# Tuning a minibinder against a firefly glycolipid transfer protein domain

The target was a glycolipid transfer protein domain-containing protein from Lampyrinae fireflies, possibly just one domain of it. The site was a largely hydrophobic surface of helices and adjoining loops. All structures and binding effects here were computed, and nothing was measured.

Target sequence: MEYFGMDTYFRVFQRPFPHQTLFKIKTIDFIIPCRDFVHLLHEISMVFTLPRVTMQNHLEKVIDRYNENQDKFKFLEEMILTEQTDDNSPLITALLQLRRHLQFFLEYFEGICNDELLQEDTSIIAKFAYSNTLEPTHGWFLKLCYNLMICLFPKRTQFINKLGFSKENMQEFVLEDMHEFTFNLRCCANYLQHIYLVNGLEVLPRKKKMKIS

Starting 64-residue binder: MNKKERKKLFRAFKKLLKIAEKVLKRTGDSEEVDDLEETDDDMSEFDGAAREFVKEIKKIKKKK

The two are predicted to dock like this:
């Protein structure tokens, strides 16, 4: 269905995140929506710069590896399984980190969609999303960075308006598109996480060394 | 928070972002950045910027 004059940033994606659960995900069908999501983060707020740059750097590693042999790496799972035999694979780390950052924003967007109180301060939702996704994988430096960043997360109305290109009366359309986006992304992220878990690739966060005096 | 206070807070945050990006680029892996010691020049600079950011938040809260 077309939204004449009711465009949202979710509608400018070249393709949605794949939501298939029965078939392998094509690597290109993951790369393209990741690129478009990184662009969305850039357009919405400078507050997202830290996770955006991190995701961009990891995405570039995935793109570079894919381009080395697109036929061999046609499917994302085949790319992962090929790399698991190499010690210290940068691709395995890049996809792991990219998925975890996608899950952070997934949880944040879901929190906004499900907030029945319509709270303008979204920092509580962001803190909960962070605690469920990235925080267990971060040490003191990144935890400090993210906690300070979250203090500046946009207000609900500001965030939704930006996603609707700052047009009036777009809230319902943005939230509908956001809900569909989160459904697709959750399916894709769960697929990736499952591959990592069953192949023993999911890594626990590194704990900071304690100094006992 | 008024326009002037918001501007100061975002300026302090941009300083934090520049240092954080520098540290992450230098380490090549965001997970390894926490292995850097507090005496590292970039980590010391980041700590100073973070203290200034928190100071600005406390100023905003005190005016209420």
């Amino acid at each position: 269905m077309e939204y004449f004059g009711m465009d949202t940033y979710f509608r400018v994606f070249q393709r949605p995140f794949p939501h298939q659960t029965l078939f392998k995900i094509k690597t290109i069908d993951f790369i393209i929506p990741c690129r478009d999501f990184v662009h969305l983060l850039h357009e919405i707020s400078m507050v997202f710069t830290l996770p955006r740059v991190t995701m961009q750097n990891h995405l570039e590693k995935v793109i570079d590896r894919y381009n080395e042999n697109q036929d061999k790496f046609k499917f994302l799972e085949e790319m992962i399984l090929t790399e698991q035999t190499d010690d210290n694979s940068p691709l395995i780390t890049a996809l792991l980190q990219l998925r975890r950052h996608l899950q952070f924003f997934l949880e944040y967007f879901e929190g906004i969609c499900n907030d029945e109180l319509l709270q303008e301060d979204t920092s509580i939702i962001a803190k909960f999303a962070y605690s469920n996704t990235l925080e267990p994988t971060h040490g003191w430096f990144l935890k400090l960075c993210y906690n300070l960043m979250i203090c500046l997360f946009p207000k609900r109305t500001q965030f939704i308006n930006k996603l609707g290109f700052s047009k009036e009366n777009m809230q319902e359309f943005v939230l509908e598109d956001m809900h569909e986006f989160t459904f697709n992304l959750r399916c894709c992220a769960n697929y990736l996480q499952h591959i990592y878990l069953v192949n023993g690739l999911e890594v626990l966060p590194r704990k900071k060394k304690m100094k006992i005096s | 928070m008024n326009k002037k206070e918001r501007k100061k807070l975002f300026r302090a945050f941009k300083k934090l972002l520049k240092i954080a990006e520098k540290v992450l680029k230098r380490t090549g892996d965001s997970e390894e950045v926490d292995d850097l010691e507090e005496t590292d020049d970039d980590m010391s600079e980041f700590d100073g910027a973070a203290r200034e950011f928190v100071k600005e938040i406390k100023k905003i809260k005190k005016k209420k």

Initially, binder helix 1 lay across target Met46, Val47 and Leu152 and reached Phe141 and Leu142. Helix 2 met the target around Gly139 and Trp140, while helix 3 followed the target helix from Trp140 to Leu152. Each round was compared with the parent sequence, meaning the best design up to that point.

## Round 1: L17G, E21T and F46Y

Together, L17G, E21T and F46Y ranked far lower and were discarded. Binder Leu17 had rested on target Thr49, Glu21 had grazed Thr49 and Val53, and Phe46 had packed against Phe141, Leu144 and Cys145. The variant could not be placed reliably. Glycine may have destabilized helix 1, or the tyrosine hydroxyl may have suited its nonpolar surroundings poorly, but no change was isolated.

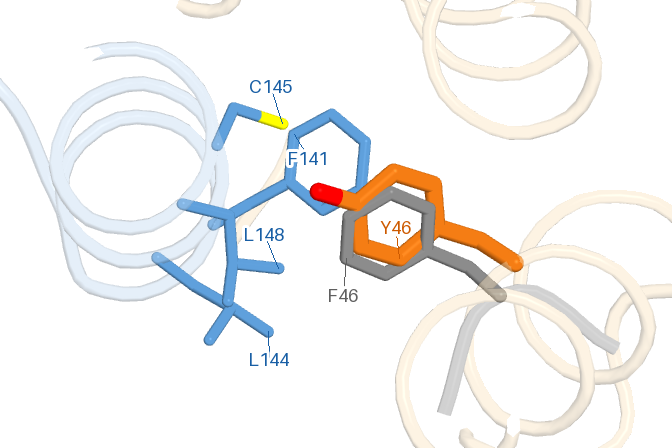
F46Y near target Phe141, Leu144, Cys145 and Leu148, with the old side chain gray, the new one orange and target residues blue. Only one of the repeated predictions is pictured each time, with dashes for its possible hydrogen bonds; only those that persist from model to model count as bonds in the text.

## Round 2: E37D

E37D scored above the parent sequence and was carried forward. Neither glutamate nor the shorter aspartate at this binder loop position touched the target consistently, so the contacts did not explain the gain.

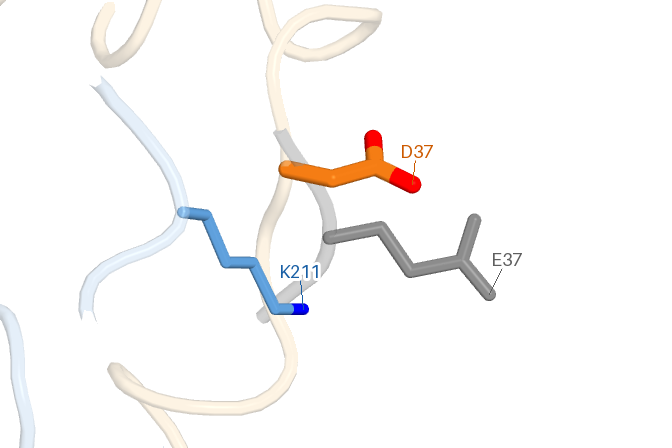
E37D with target Lys211.

## Round 3: D34M

D34M was predicted to be strongly deleterious and was dropped. In binder helix 2, Asp34 had packed against target Gly139 and Trp140 and hydrogen-bonded to the backbone of Trp140 and Phe141. Methionine lay against His138 and Gly139 without those bonds. The binder shifted, and its Leu24 left target Phe141 and Leu142, although its Leu36 gained a backbone bond to Trp140. A carboxylate plausibly suited the start of this target helix, where backbone NH groups tend to be exposed.

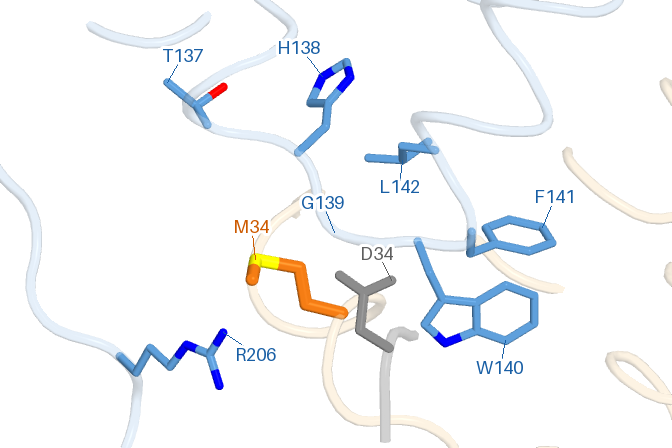
D34M with target Thr137 through Leu142 and Arg206.

## Round 4: F13Y

F13Y ranked higher and joined the parent sequence. In binder helix 1, tyrosine preserved the ring's packing against target Met46, Met149 and Leu152, and added both contact with Val47 and a hydrogen bond to its backbone. The hydroxyl probably helped by finding a polar partner beside the hydrophobic patch.

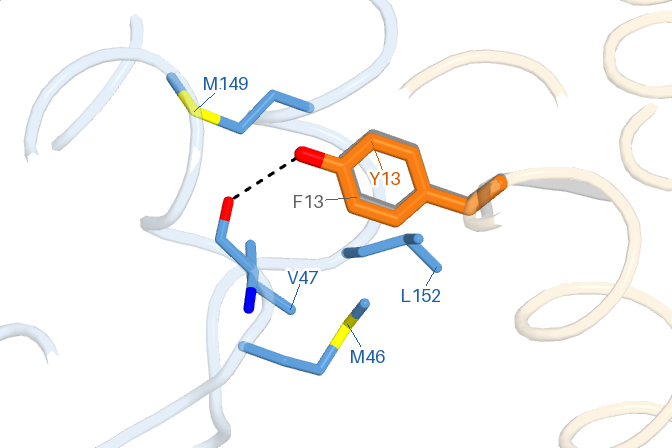
F13Y among target Met46, Val47, Met149 and Leu152.

## Round 5: E31P

E31P was inferior by the score and was set aside. Glu31 in binder helix 2 had leaned on target Arg206, whereas proline only brushed that residue and the region around Gly139. Binder Leu16 gained target Leu148, but binder Asp34 lost its bond to Phe141. The looser contacts of helix 2 may have outweighed that gain.

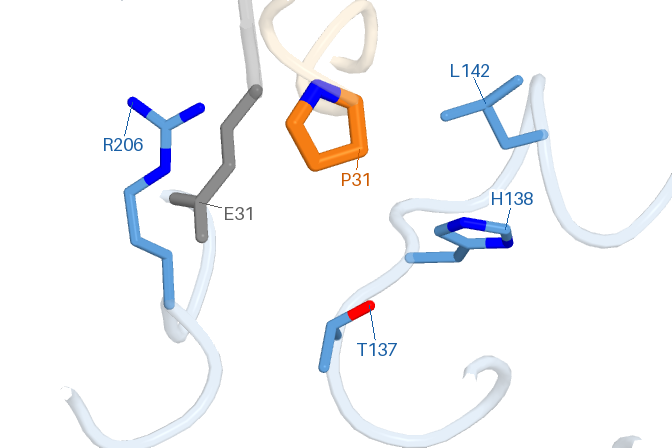
E31P near target Thr137, His138, Leu142 and Arg206, with the old binder overlaid on the new pose.

## Round 6: D34M, M43W and I57V

The combination of D34M, M43W and I57V scored far below the parent sequence, which was retained. Binder Met34 touched target Phe141 and Leu142, giving up aspartate's hydrogen bonds and a salt bridge to Arg206. In helix 3, Trp43 kept target Trp140 but lost Phe141, and Val57 lost a faint contact with Cys151. The pose shifted again. This echoed round 3, though the other two changes may have contributed.

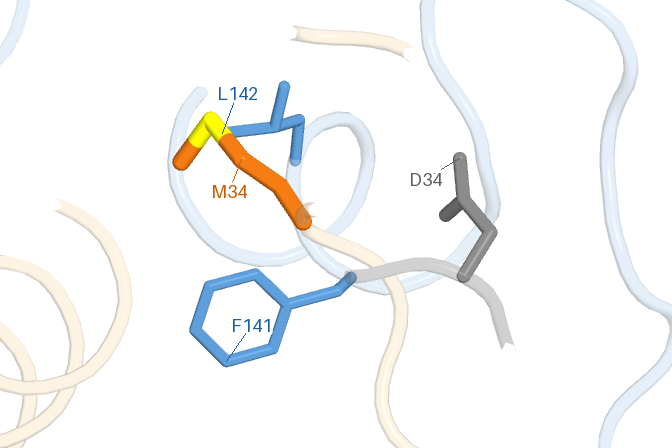
D34M beside target Phe141 and Leu142, with the old binder overlaid on the new pose.

## Round 7: E21L, E31P and D47L

With E21L, E31P and D47L, the design ranked far higher, and all three were kept. In binder helix 1, Leu21 packed against target Leu50 and Val53, where glutamate had made only glancing contact. In helix 3, Leu47 reached target Trp140, which aspartate had not engaged. Pro31 had no lasting contact, while binder Leu16 gained target Leu148 and Tyr13 lost its packing against Val47.

Since E31P alone had been unfavorable, the leucines probably drove the gain by covering nonpolar surface, though their separate shares remained unknown.

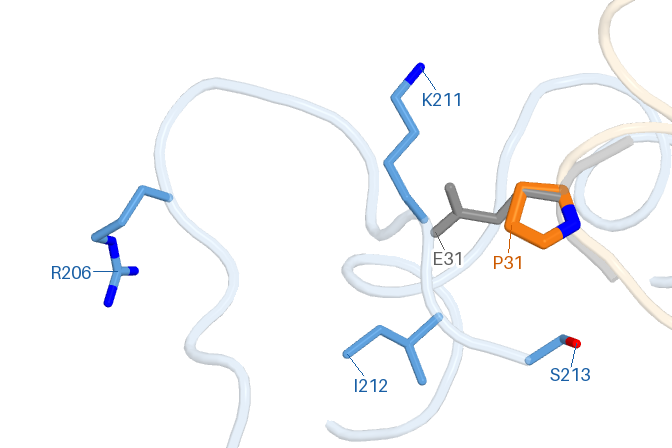
E31P with target Arg206, Lys211, Ile212 and Ser213.

## Round 8: E32G

E32G was predicted to be roughly neutral and was not adopted. This position in binder helix 2 had no stable target contact before or after. Binder Leu21 lost target Leu50 and Leu47 lost Trp140, suggesting that neither contact was indispensable.

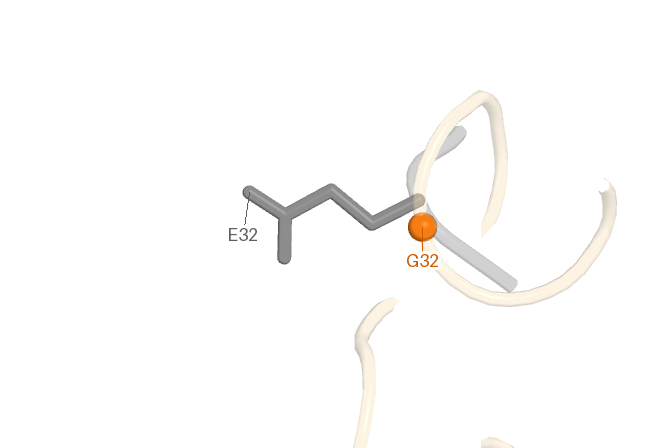
E32G, with no target residue close enough to draw.

## Round 9: A20S

A20S ranked about level with the parent sequence, so alanine stayed. Both small side chains in binder helix 1 skimmed target Phe141 and Cys145, and serine also grazed Leu50. Elsewhere, binder Pro31 and Glu32 picked up target Gln97 and Arg206, while Phe53 lost Cys151. Such a lightly packed position apparently had room for a hydroxyl.

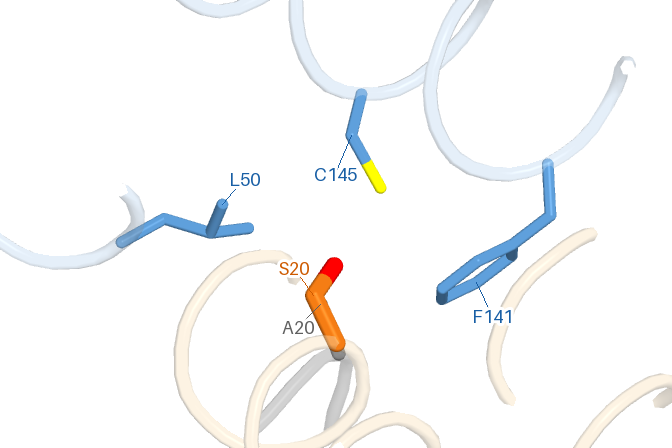
A20S near target Leu50, Phe141 and Cys145.

## Round 10: V33I, D35A and G48D

By the model, V33I, D35A and G48D made the design less likely to bind, and none was kept. Binder Ile33 packed against target Phe141 as valine had, Ala35 just reached Ile212, and Asp48 made no consistent contact. These contacts offered no clear reason for the decline.

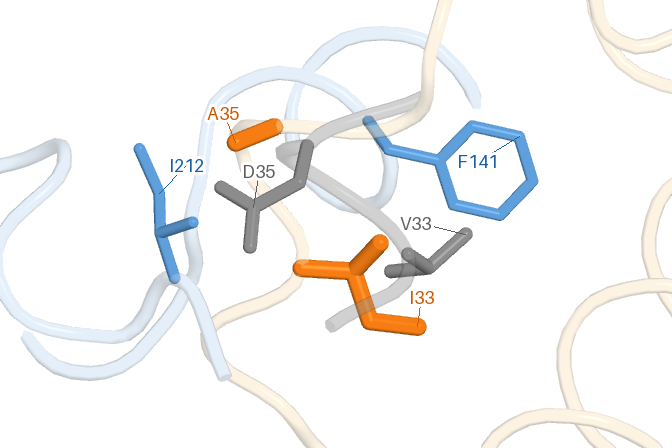
V33I and D35A with target Phe141 and Ile212.

## Round 11: V33I, D34E and M43L

V33I, D34E and M43L scored below the parent sequence and were dropped. Binder Ile33 added target Leu142, but Glu34 lost the bonds to Trp140 and Phe141, and both Leu43 and Leu24 came away from Phe141. Poorer coverage of that target ring may have mattered, although no single change could be blamed.

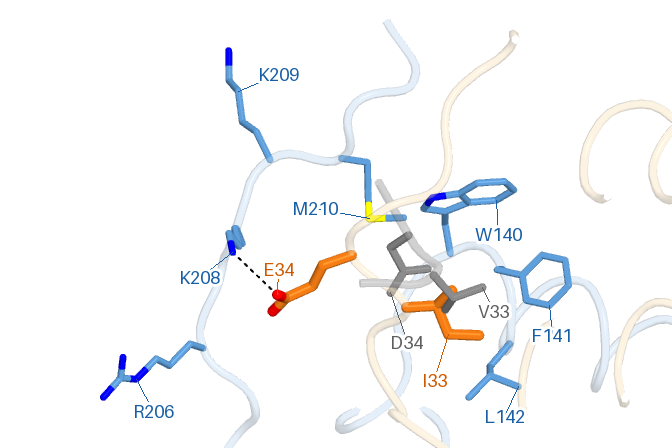
D34E and V33I with target residues including Trp140, Phe141, Leu142 and Arg206.

## Round 12: Y13S

Y13S was far inferior by the score, so tyrosine remained. Serine hardly reached target Leu152 and gave up Met46, Met149 and the bond to Val47. Binder Leu16 and Phe53 also lost target Leu148 and Cys151, respectively. The ring presumably both filled this space and held the hydroxyl within reach of its partner.

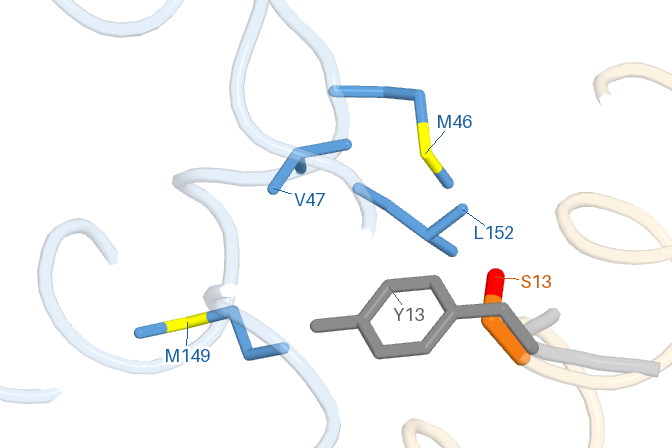
Y13S among target Met46, Val47, Met149 and Leu152.

## Round 13: D34E

On its own, D34E scored about the same as the parent sequence and was not carried forward. Binder Glu34 lost aspartate's packing and hydrogen bonds around target Trp140 and only brushed Lys208. Losing those bonds therefore could not by itself explain methionine's poor showing, and retaining charge or polarity may have mattered more. The result also pointed toward the other changes, or the combination, in round 11.

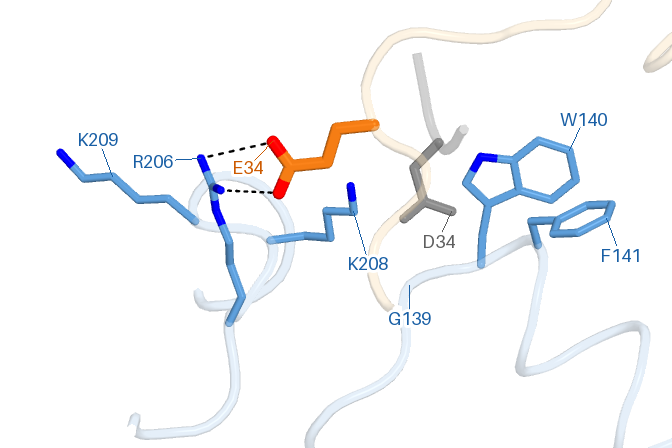
D34E with target Gly139, Trp140, Phe141, Arg206, Lys208 and Lys209.

## Round 14: L24F

L24F ranked lower and was discarded. In binder helix 1, phenylalanine kept target Leu142 but traded Phe141 for Leu50 and Thr54. Binder Asp29 gained target Asn57, and Leu36 gained a backbone bond to Trp140. Despite these additions, the rigid ring may have fitted less well than leucine.

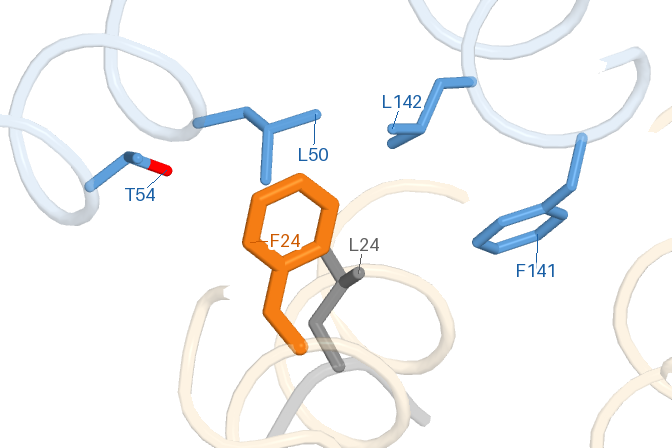
L24F among target Leu50, Thr54, Phe141 and Leu142.

## Round 15: F10M, L16F and L36F

F10M, L16F and L36F were jointly predicted to be deleterious, leaving the parent sequence unchanged. In binder helix 1, Met10 kept target Met46, Val47 and Leu152, and Phe16 added Cys145 to Leu148. In the binder loop, Phe36 packed against target Phe141, where leucine had skimmed Trp140. The contacts did not account for the loss.

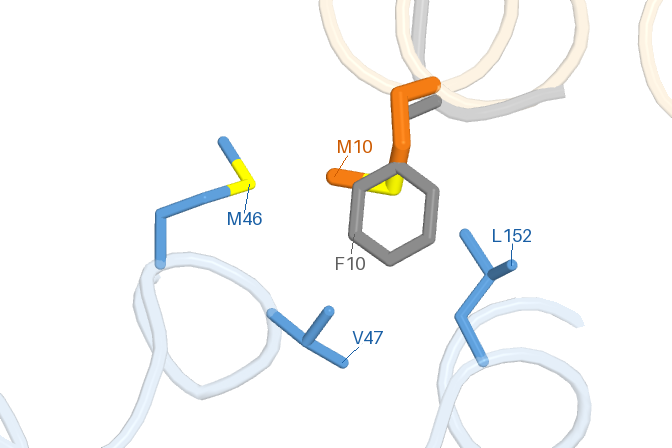
F10M beside target Met46, Val47 and Leu152.

## The final design and what the predictions favored

The best design came from round 7 and carried F13Y, E21L, E31P, E37D and D47L. It ranked far higher than the start and had a confidently predicted interface.

Final sequence: MNKKERKKLFRAYKKLLKIALKVLKRTGDSPEVDDLDETDDDMSEFLGAAREFVKEIKKIKKKK

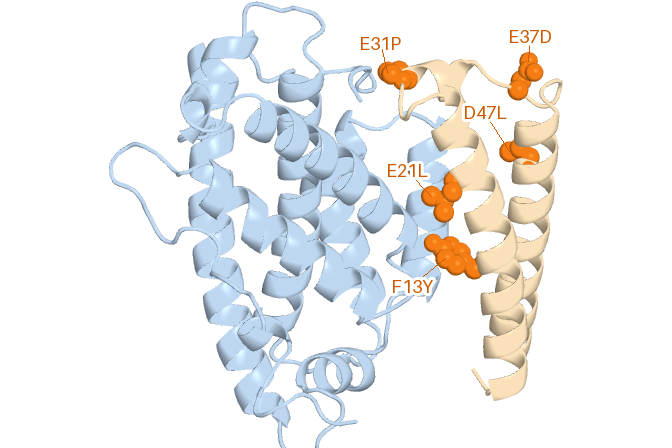
The final complex, with the target pale blue, the binder pale orange and side chains that differ from the start as orange spheres.

The predictions favored a broad hydrophobic face on binder helices 1 and 3. Binder Phe10 and Tyr13 covered target Met46 and Leu152, with tyrosine's ring and hydroxyl the preferred combination at position 13. Leucines at binder positions 17 and 21 covered target Thr49, Leu50 and Val53. Binder Leu24, Val33, Met43, Phe46 and Leu47 surrounded target Trp140 and Phe141, while Leu16 and Phe53 met Leu148. At binder position 34, either acidic residue was acceptable.

The single changes to avoid were serine at 13, phenylalanine at 24 and methionine at 34. Pro31 was favored only alongside the two new leucines, and adding hydrophobic bulk did not reliably improve predicted binding.